# Side-chain changes in a minibinder against glutaredoxin

The starting design was a helical minibinder of 65 residues, modelled with its second and third helices lying against a mostly helical face of glutaredoxin. All structures and outcomes here were computed, and none was confirmed by experiment.

Target sequence: MSQVVVYSSDWCPYCMRAKALLEKKGVAFEEIKVDGKPQVRAEMAQKAGRTSVPQIWIGTRHIGGCDDLFALERAGKLDALLSA

Starting design: DEKERKKKIRKILKKLLKFVKKQGFSKRTIKIVRQYIDLILAAPSPEETADTMILLMKFIKKVLN

Modelled complex:
Amino acid sequence: MSQVVVYSSDWCPYCMRAKALLEKKGVAFEEIKVDGKPQVRAEMAQKAGRTSVPQIWIGTRHIGGCDDLFALERAGKLDALLSA
Amino acid sequence: DEKERKKKIRKILKKLLKFVKKQGFSKRTIKIVRQYIDLILAAPSPEETADTMILLMKFIKKVLN
Repeated sequence: MSQVVVYSSDWCPYCMRAKALLEKKGVAFEEIKVDGKPQVRAEMAQKAGRTSVPQIWIGTRHIGGCDDLFALERAGKLDALLSA
Repeated sequence: DEKERKKKIRKILKKLLKFVKKQGFSKRTIKIVRQYIDLILAAPSPEETADTMILLMKFIKKVLN
């Protein structure tokens, strides 16, 4: 089972949308909140190459944000990545 | 029929945004509601539309409490 990690913040619609998709699929994920934690946000930015939330990893693969996650889902590719 | 459903959804969302603006919420809260509305209207399927509408309703319920 691939480890899923989501960097997120509270009151973020894109973050809530991404998490809702993973929850609907029954996928456990580690959520890392960036609110009030500039070091955590900096670590995300260094790893992702982006400063915005959400940022999603499946195993070692950086997926991107909410739009990237849904693009994989609409293409029928997300389930295979989650189960790899 | 998809066009008619989207029209009804826009009408509901317009009324909802008007209601939210009358509650005296912060500009940040109004911005969040607008972002949800954008996501709902951009959704390419009825399932994604409904899923995101549920998230918006949960947010509004939370801020009204």

On binder helix 2, I32, Q35, Y36 and L39 gathered around target P13, with I32 also reaching target W11 and L39 reaching target Y14. The end of helix 3 met W11, a loop residue, through binder F59, K62 and V63. Binder L55 rested on target M16, R17 and A20, and binder T52 hydrogen-bonded to R17.

The rest of the site was largely charged. Binder E47 and D51 formed salt bridges with target K24, while binder E48 paired with target R17 and R74 and touched F70. P44, in a binder loop, lay against target R74.

Each trial was built on and compared with the reference, meaning the best design up to that point.

## 1. F59→Y

Against the starting design, F59→Y likely lost on binding by a wide margin. F59, on binder helix 3, had rested against target W11, but the tyrosine variant could not be placed reliably on the target. Tyrosine adds only a hydroxyl, so this spot may have lacked the room or the hydrogen-bond partner for a polar group.

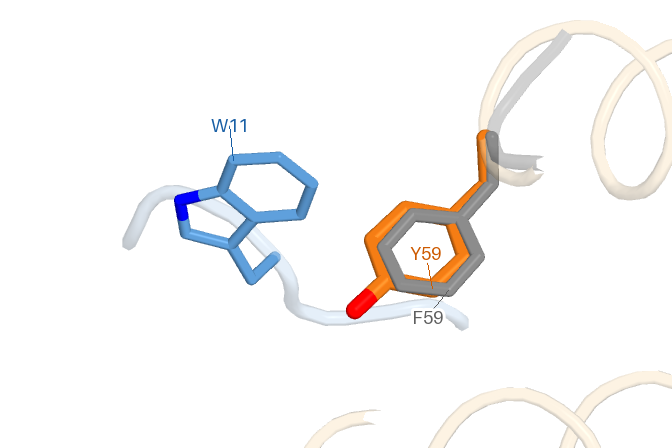
F59→Y overlaid on the earlier design's pose beside target W11, with the old side chain in gray, the new one in orange and the target in blue. Only one of the repeated predictions is pictured each time, with dashes for its possible hydrogen bonds; the discussion ignores those that don't recur across predictions.

## 2. L39→I

In our computational screen, L39→I was predicted to strengthen binding. Leucine at this helix 2 position had touched target P13 and Y14, and isoleucine kept both while also reaching target R17. Moving the branch closer to the backbone reshapes the side chain without enlarging it, which may have given a closer fit against the arginine's hydrocarbon stem. I39 was carried forward.

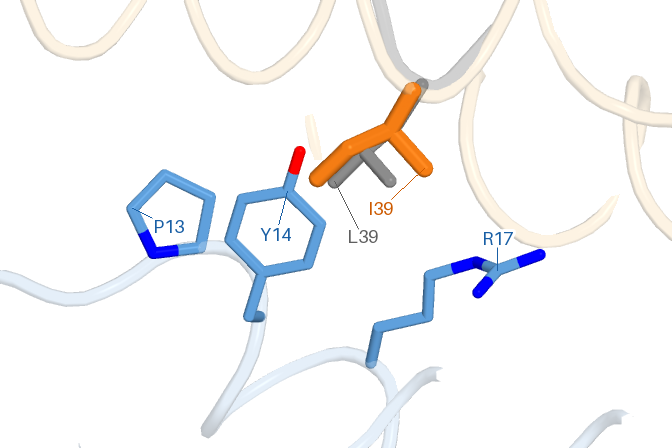
L39→I with target P13, Y14 and R17.

## 3. I39→M

With I39→M in place, the target was predicted to be engaged about as well as by the reference. Methionine covered the same target residues, P13, Y14 and R17, although binder L55 lost touch with target M16. A flexible nonpolar chain seemed able to stand in for the branched one, but it offered no advantage, and I39 stayed.

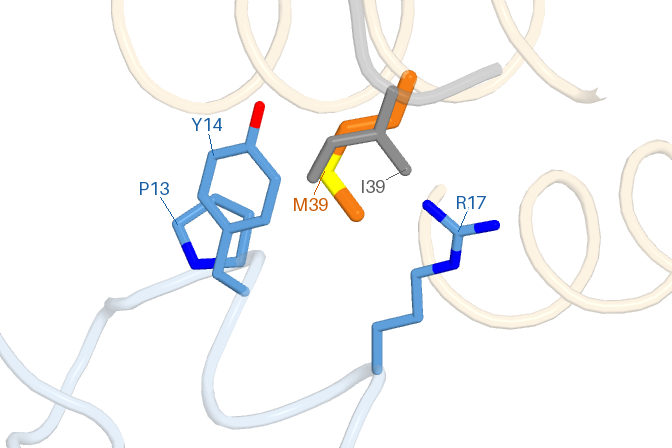
I39→M with target P13, Y14 and R17.

## 4. I37→M

For the I37→M variant, expected binding was on par with the reference's. Position 37 lay on binder helix 2, but neither side chain made lasting contact with the target. A neutral result was consistent with exchanging similarly sized nonpolar residues outside the interface, and the reference was unchanged.

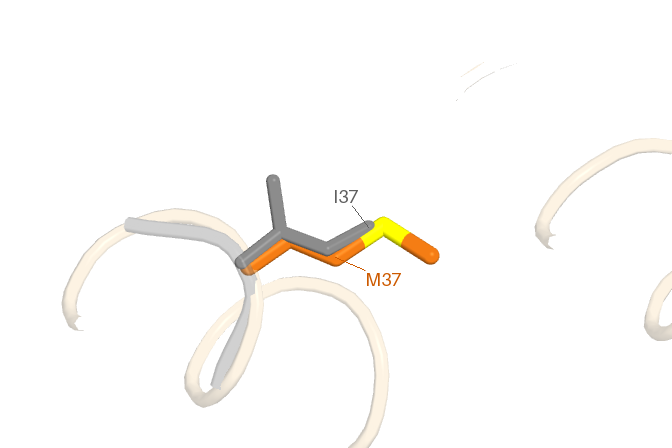
I37→M, with no target residue near enough to be drawn.

## 5. E48→Y

Against the reference, E48→Y likely lost heavily on binding. The glutamate on binder helix 3 had bridged target R17 and R74 while leaning on F70, and the variant had no dependable bound pose. Tyrosine is uncharged and much bulkier, so it probably gave up the attraction to the arginines and may also have crowded them. E48 was kept.

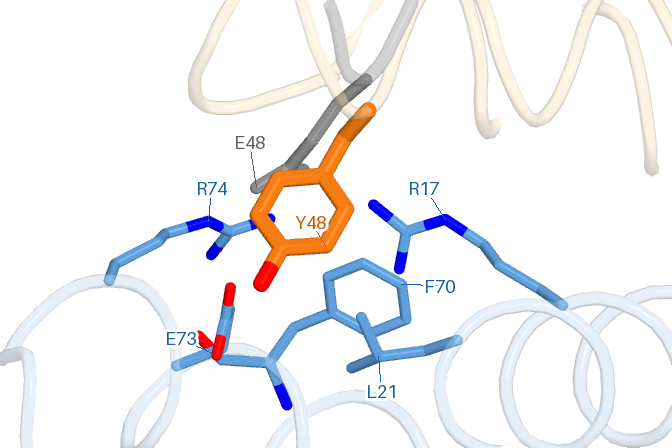
E48→Y overlaid on the earlier design's pose, with target R17, L21, F70, E73 and R74.

## 6. D1→S/I37→M

In our screen, D1→S/I37→M was predicted to strengthen binding. Neither the binder's first residue nor position 37 on helix 2 touched the target consistently, before or after, so the contacts did not explain the gain. I37→M alone had tied, which pointed to D1→S or to the combination, but the serine was never tested by itself. Both changes entered the reference.

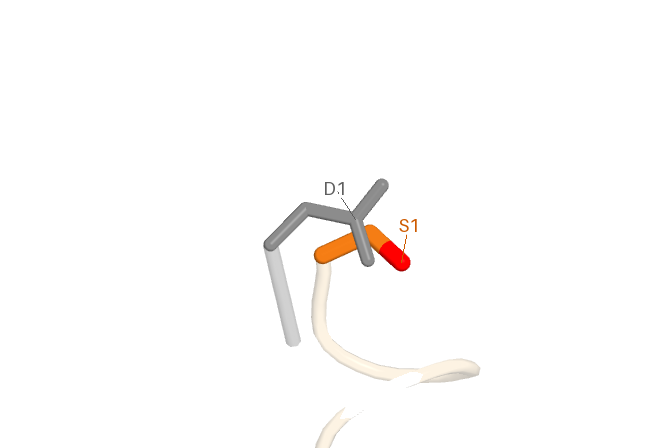
D1→S, with no target residue close enough to show.

## 7. Y36→Q/D51→H

With Y36→Q/D51→H in place, modelled engagement of the target was far worse than with the reference. Binder Y36 on helix 2 had lain against target P13, and binder D51 on helix 3 had paired with target K24. No trustworthy pose emerged for the variant. Losing either the ring against proline or the negative charge beside lysine could have been costly, and this trial could not separate them. Neither change was kept.

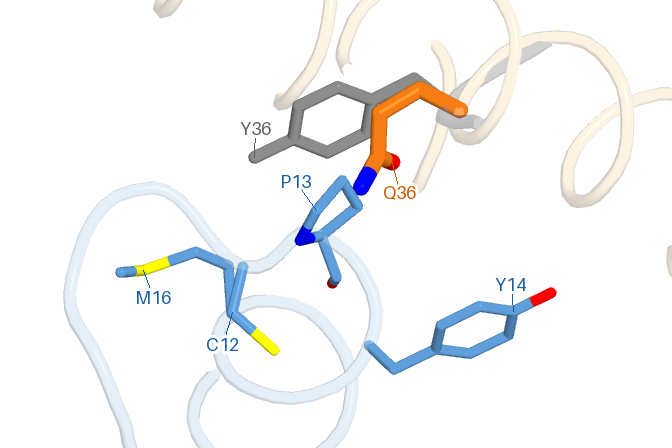
Y36→Q overlaid on the earlier design's pose, with target C12, P13, Y14 and M16.

## 8. D51→Q

For the D51→Q variant, binding was expected to be much weaker than the reference's. The aspartate's salt bridge with target K24 disappeared, and glutamine found no lasting partner. Binder E47 also lost K24, binder P44 left target R74, and binder E48 came off target F70, while binder Q35 gained target Y14. These wider losses suggested that the charge on D51 helped seat this whole side of the interface. The aspartate stayed.

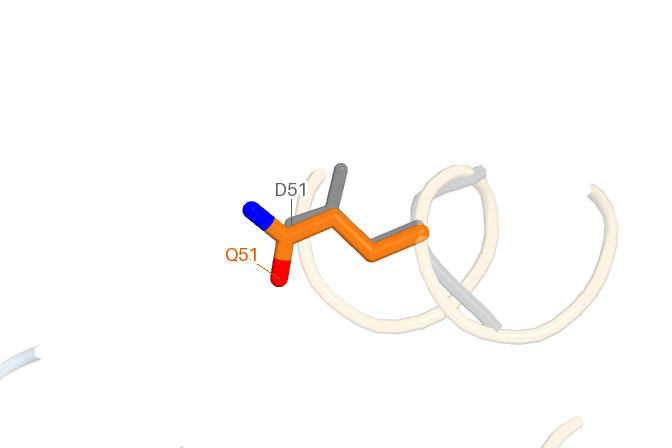
D51→Q with the earlier binder overlaid on the new pose, and no target residue within drawing range.

## 9. E48→Y

Against the reference, which now carried S1 and M37, E48→Y again likely lost on binding by a large margin. Binder E48 had still been holding target R17, R74 and F70, and the tyrosine variant again could not be positioned with confidence. The same result in a second background supported the idea that an acid suited the space between these arginines.

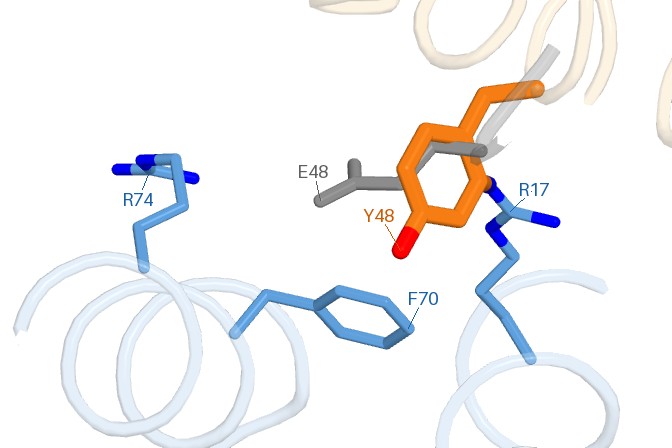
E48→Y with target R17, F70 and R74.

## 10. I39→M

Repeated on the current reference, I39→M was predicted to leave binding essentially unchanged. Both side chains met target P13, Y14 and R17, and this time no contact was lost elsewhere. The patch appeared to accept either nonpolar shape, perhaps because both reached R17 where leucine had not. I39 was retained.

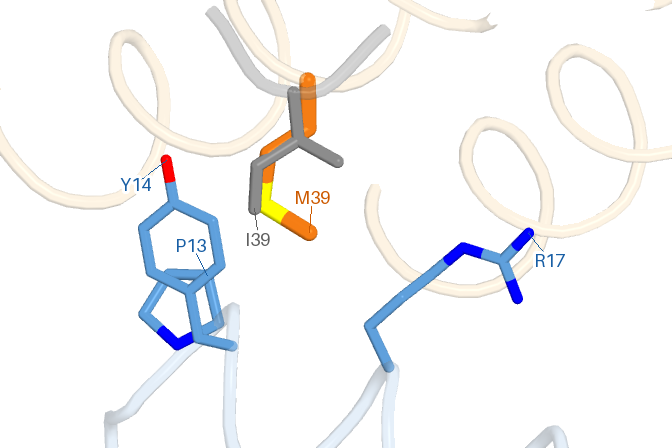
I39→M beside target P13, Y14 and R17.

## 11. K62→W

With K62→W in place, the target was predicted to be engaged less well than by the reference. The lysine near the end of binder helix 3 had lain against target W11, and tryptophan did too, so the contacts alone did not account for the drop. Lysine offers an aromatic ring both a flexible hydrocarbon chain and a positive charge, which may have suited this spot better than another rigid ring. K62 stayed.

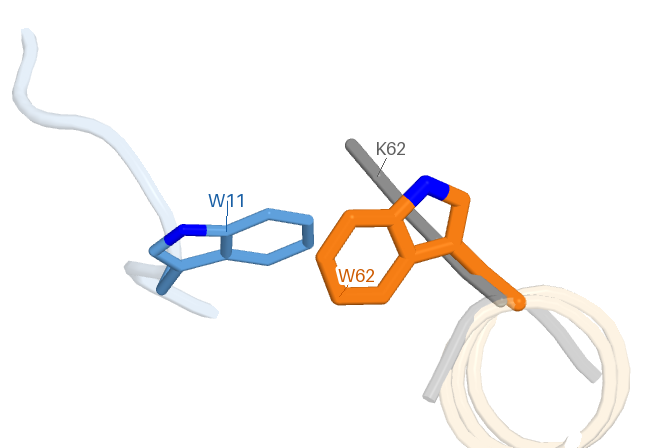
K62→W with target W11.

## 12. P44→G/K62→H

For the P44→G/K62→H variant, expected binding was weaker than the reference's. Histidine still touched target W11, but glycine in the binder loop lost the proline's contact with target R74, and the binder shifted on the target. Binder I32, E47 and E48 parted from target W11, K24 and F70 respectively, while binder Q35 picked up target Y14.

Glycine may have loosened a loop that proline had stiffened, and histidine lacks lysine's reach and dependable charge. Neither change was tested alone, so the loss could not be assigned, and both were dropped.

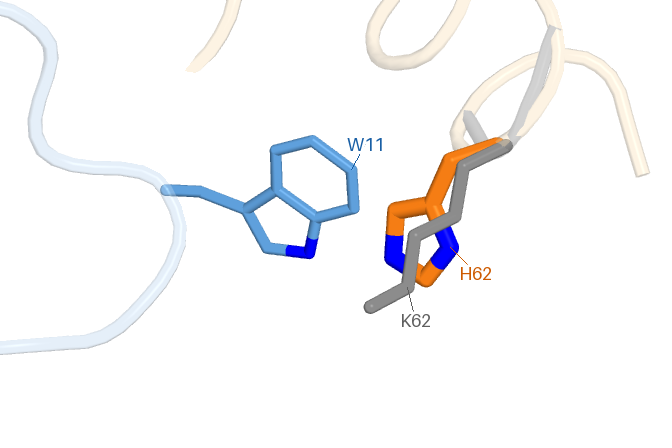
K62→H with target W11, the earlier binder overlaid on the new pose.

## 13. T29→A

Against the reference, T29→A likely won on binding. The threonine, early in binder helix 2, had made no persistent contact, whereas alanine settled against target W11 and neighbouring binder R28 reached that residue as well. A smaller nonpolar side chain may have let this end of the helix approach the tryptophan, and alanine's greater preference for helices could also have helped. A29 was carried forward.

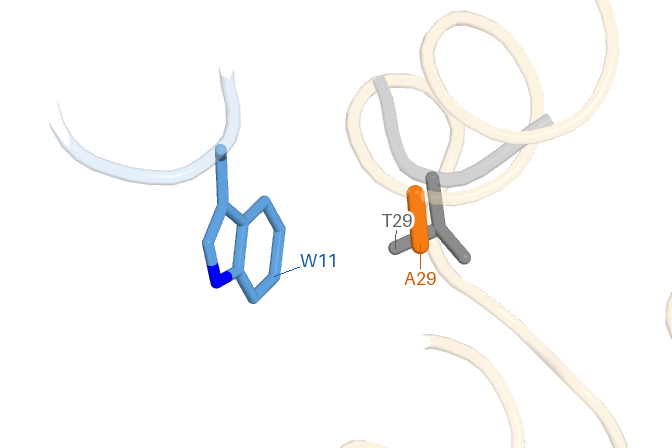
T29→A with target W11.

## 14. Y36→N

In our computational screen, Y36→N was predicted to weaken binding severely. The tyrosine on binder helix 2 had covered target P13, and with asparagine there was no reliable placement of the binder. Aromatic rings stack well on proline, and a short polar amide probably could not replace that surface. This reading also fitted the earlier variant containing Y36→Q, although that had carried a second change. Y36 was kept.

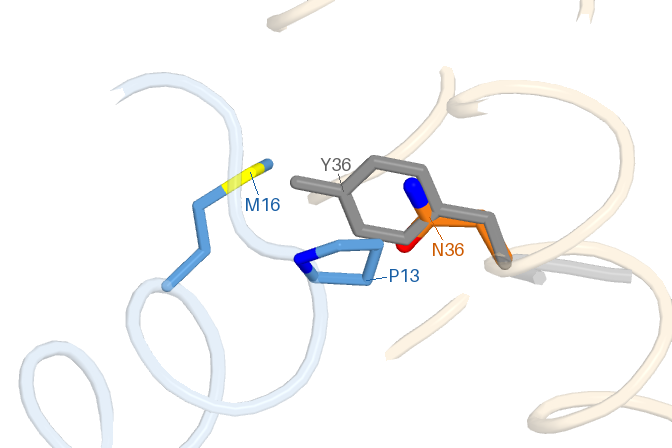
Y36→N with target P13 and M16.

## 15. F59→H

With F59→H in place, predicted engagement of the target was far poorer than with the reference. Histidine did not maintain the phenylalanine's contact with target W11, and binder A29 lost that residue too. Together with F59→Y, this suggested that an aromatic ring was not enough, since both a larger and a smaller ring with polar atoms fared badly. F59 remained.

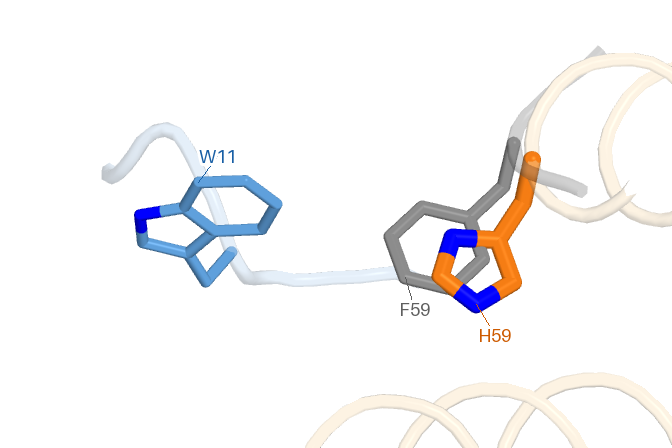
F59→H with target W11.

## 16. R28→K

For the R28→K variant, binding was expected to be about level with the reference's. Lysine lay against target W11 from binder helix 2, just as arginine had. Both have long chains ending in a positive charge, so the contact apparently did not depend on arginine's particular head group. The reference kept R28.

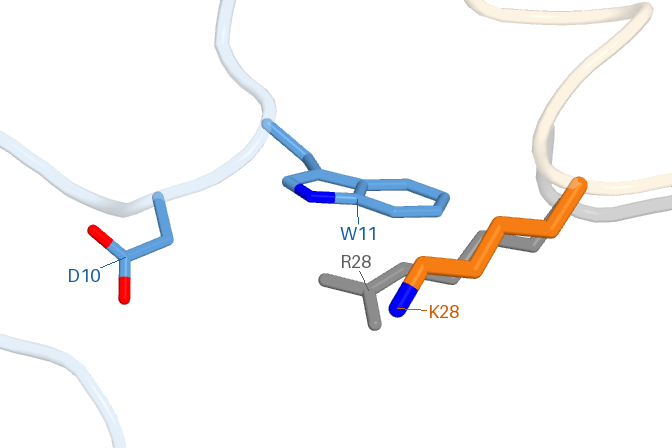
R28→K with target D10 and W11.

## 17. R34→L

Against the reference, R34→L likely tied on binding. Neither residue at this position on binder helix 2 held a contact with the target. That probably explained why exchanging a charged side chain for a nonpolar one mattered so little, and the change was not adopted.

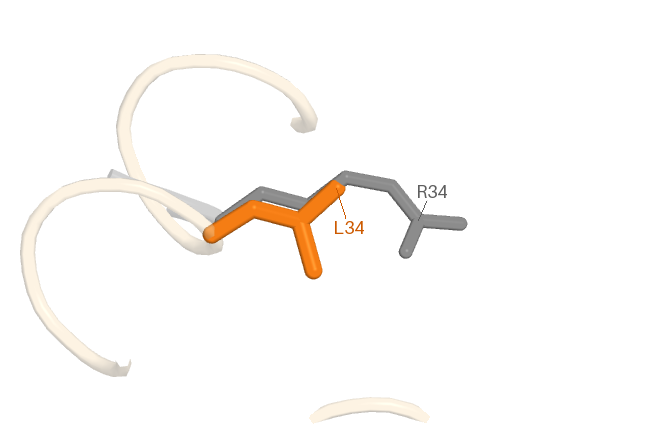
R34→L, with no target residue near enough to appear.

## 18. D51→T

In our screen, D51→T was predicted to weaken binding. The salt bridge from binder helix 3 to target K24 was lost at this position, and threonine formed no stable contact in its place. Threonine and glutamine differ in size and shape but are both neutral, so the missing charge was the simplest explanation for both results. D51 was retained.

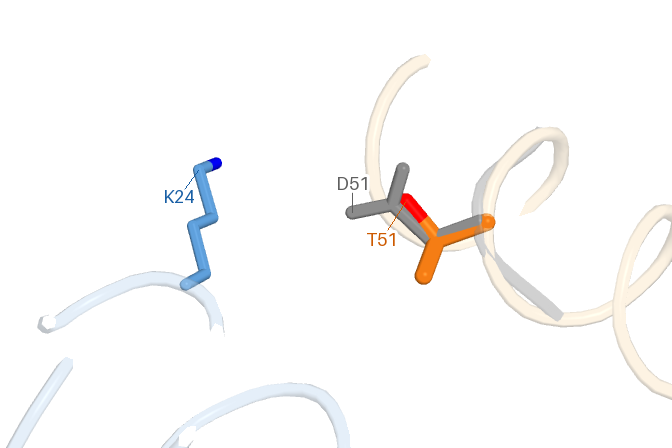
D51→T with target K24.

## The best design and what the target favored

The best design was the reference set in trial 13, which carried D1→S/T29→A/I37→M/L39→I. Its predicted binding was far better than the starting design's, and its interface was modelled with confidence.

Final design: SEKERKKKIRKILKKLLKFVKKQGFSKRAIKIVRQYMDIILAAPSPEETADTMILLMKFIKKVLN

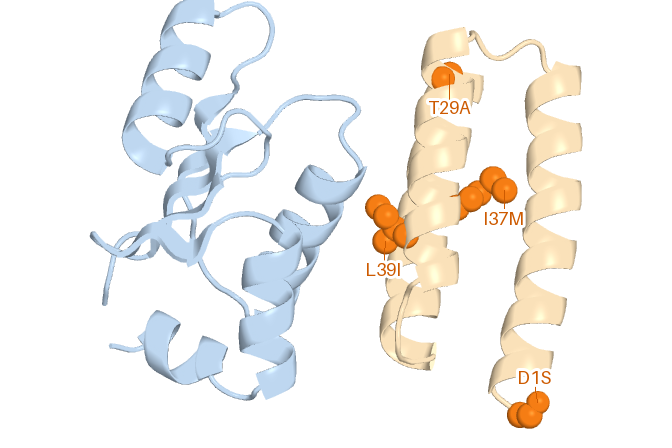
The whole final complex, with the target in pale blue, the binder in pale orange and the side chains that differ from the start as orange spheres.

Around target W11 and P13, the predictions favored close, mostly nonpolar packing. Binder F59 against W11 and Y36 against P13 tolerated none of the replacements tried. Target W11 was also well served by a small alanine at binder position 29 and equally by arginine or lysine at 28. At binder position 39, isoleucine or methionine spanned target P13, Y14 and R17. Binder I32, Q35 and L55 completed this surface but were never varied. Binder T52 and K62 were not among the final model's steady contacts, although both variants that replaced K62 had fared worse.

Along the target's basic side, the predictions favored acids: binder E48 between target R17 and R74, and binder D51, accompanied by E47, at target K24. Binder P44 sat against R74, but its own contribution was not isolated. Away from the interface, single changes at binder positions 34 and 37 made little difference, while S1 and M37 together helped for reasons the contacts did not reveal.

Overall, the predictions favored keeping both the aromatic packing and the charge pairs. In the binder, that meant avoiding polar rings at 59, a small amide at 36, a bulky neutral ring at 48, uncharged residues at 51 and tryptophan at 62.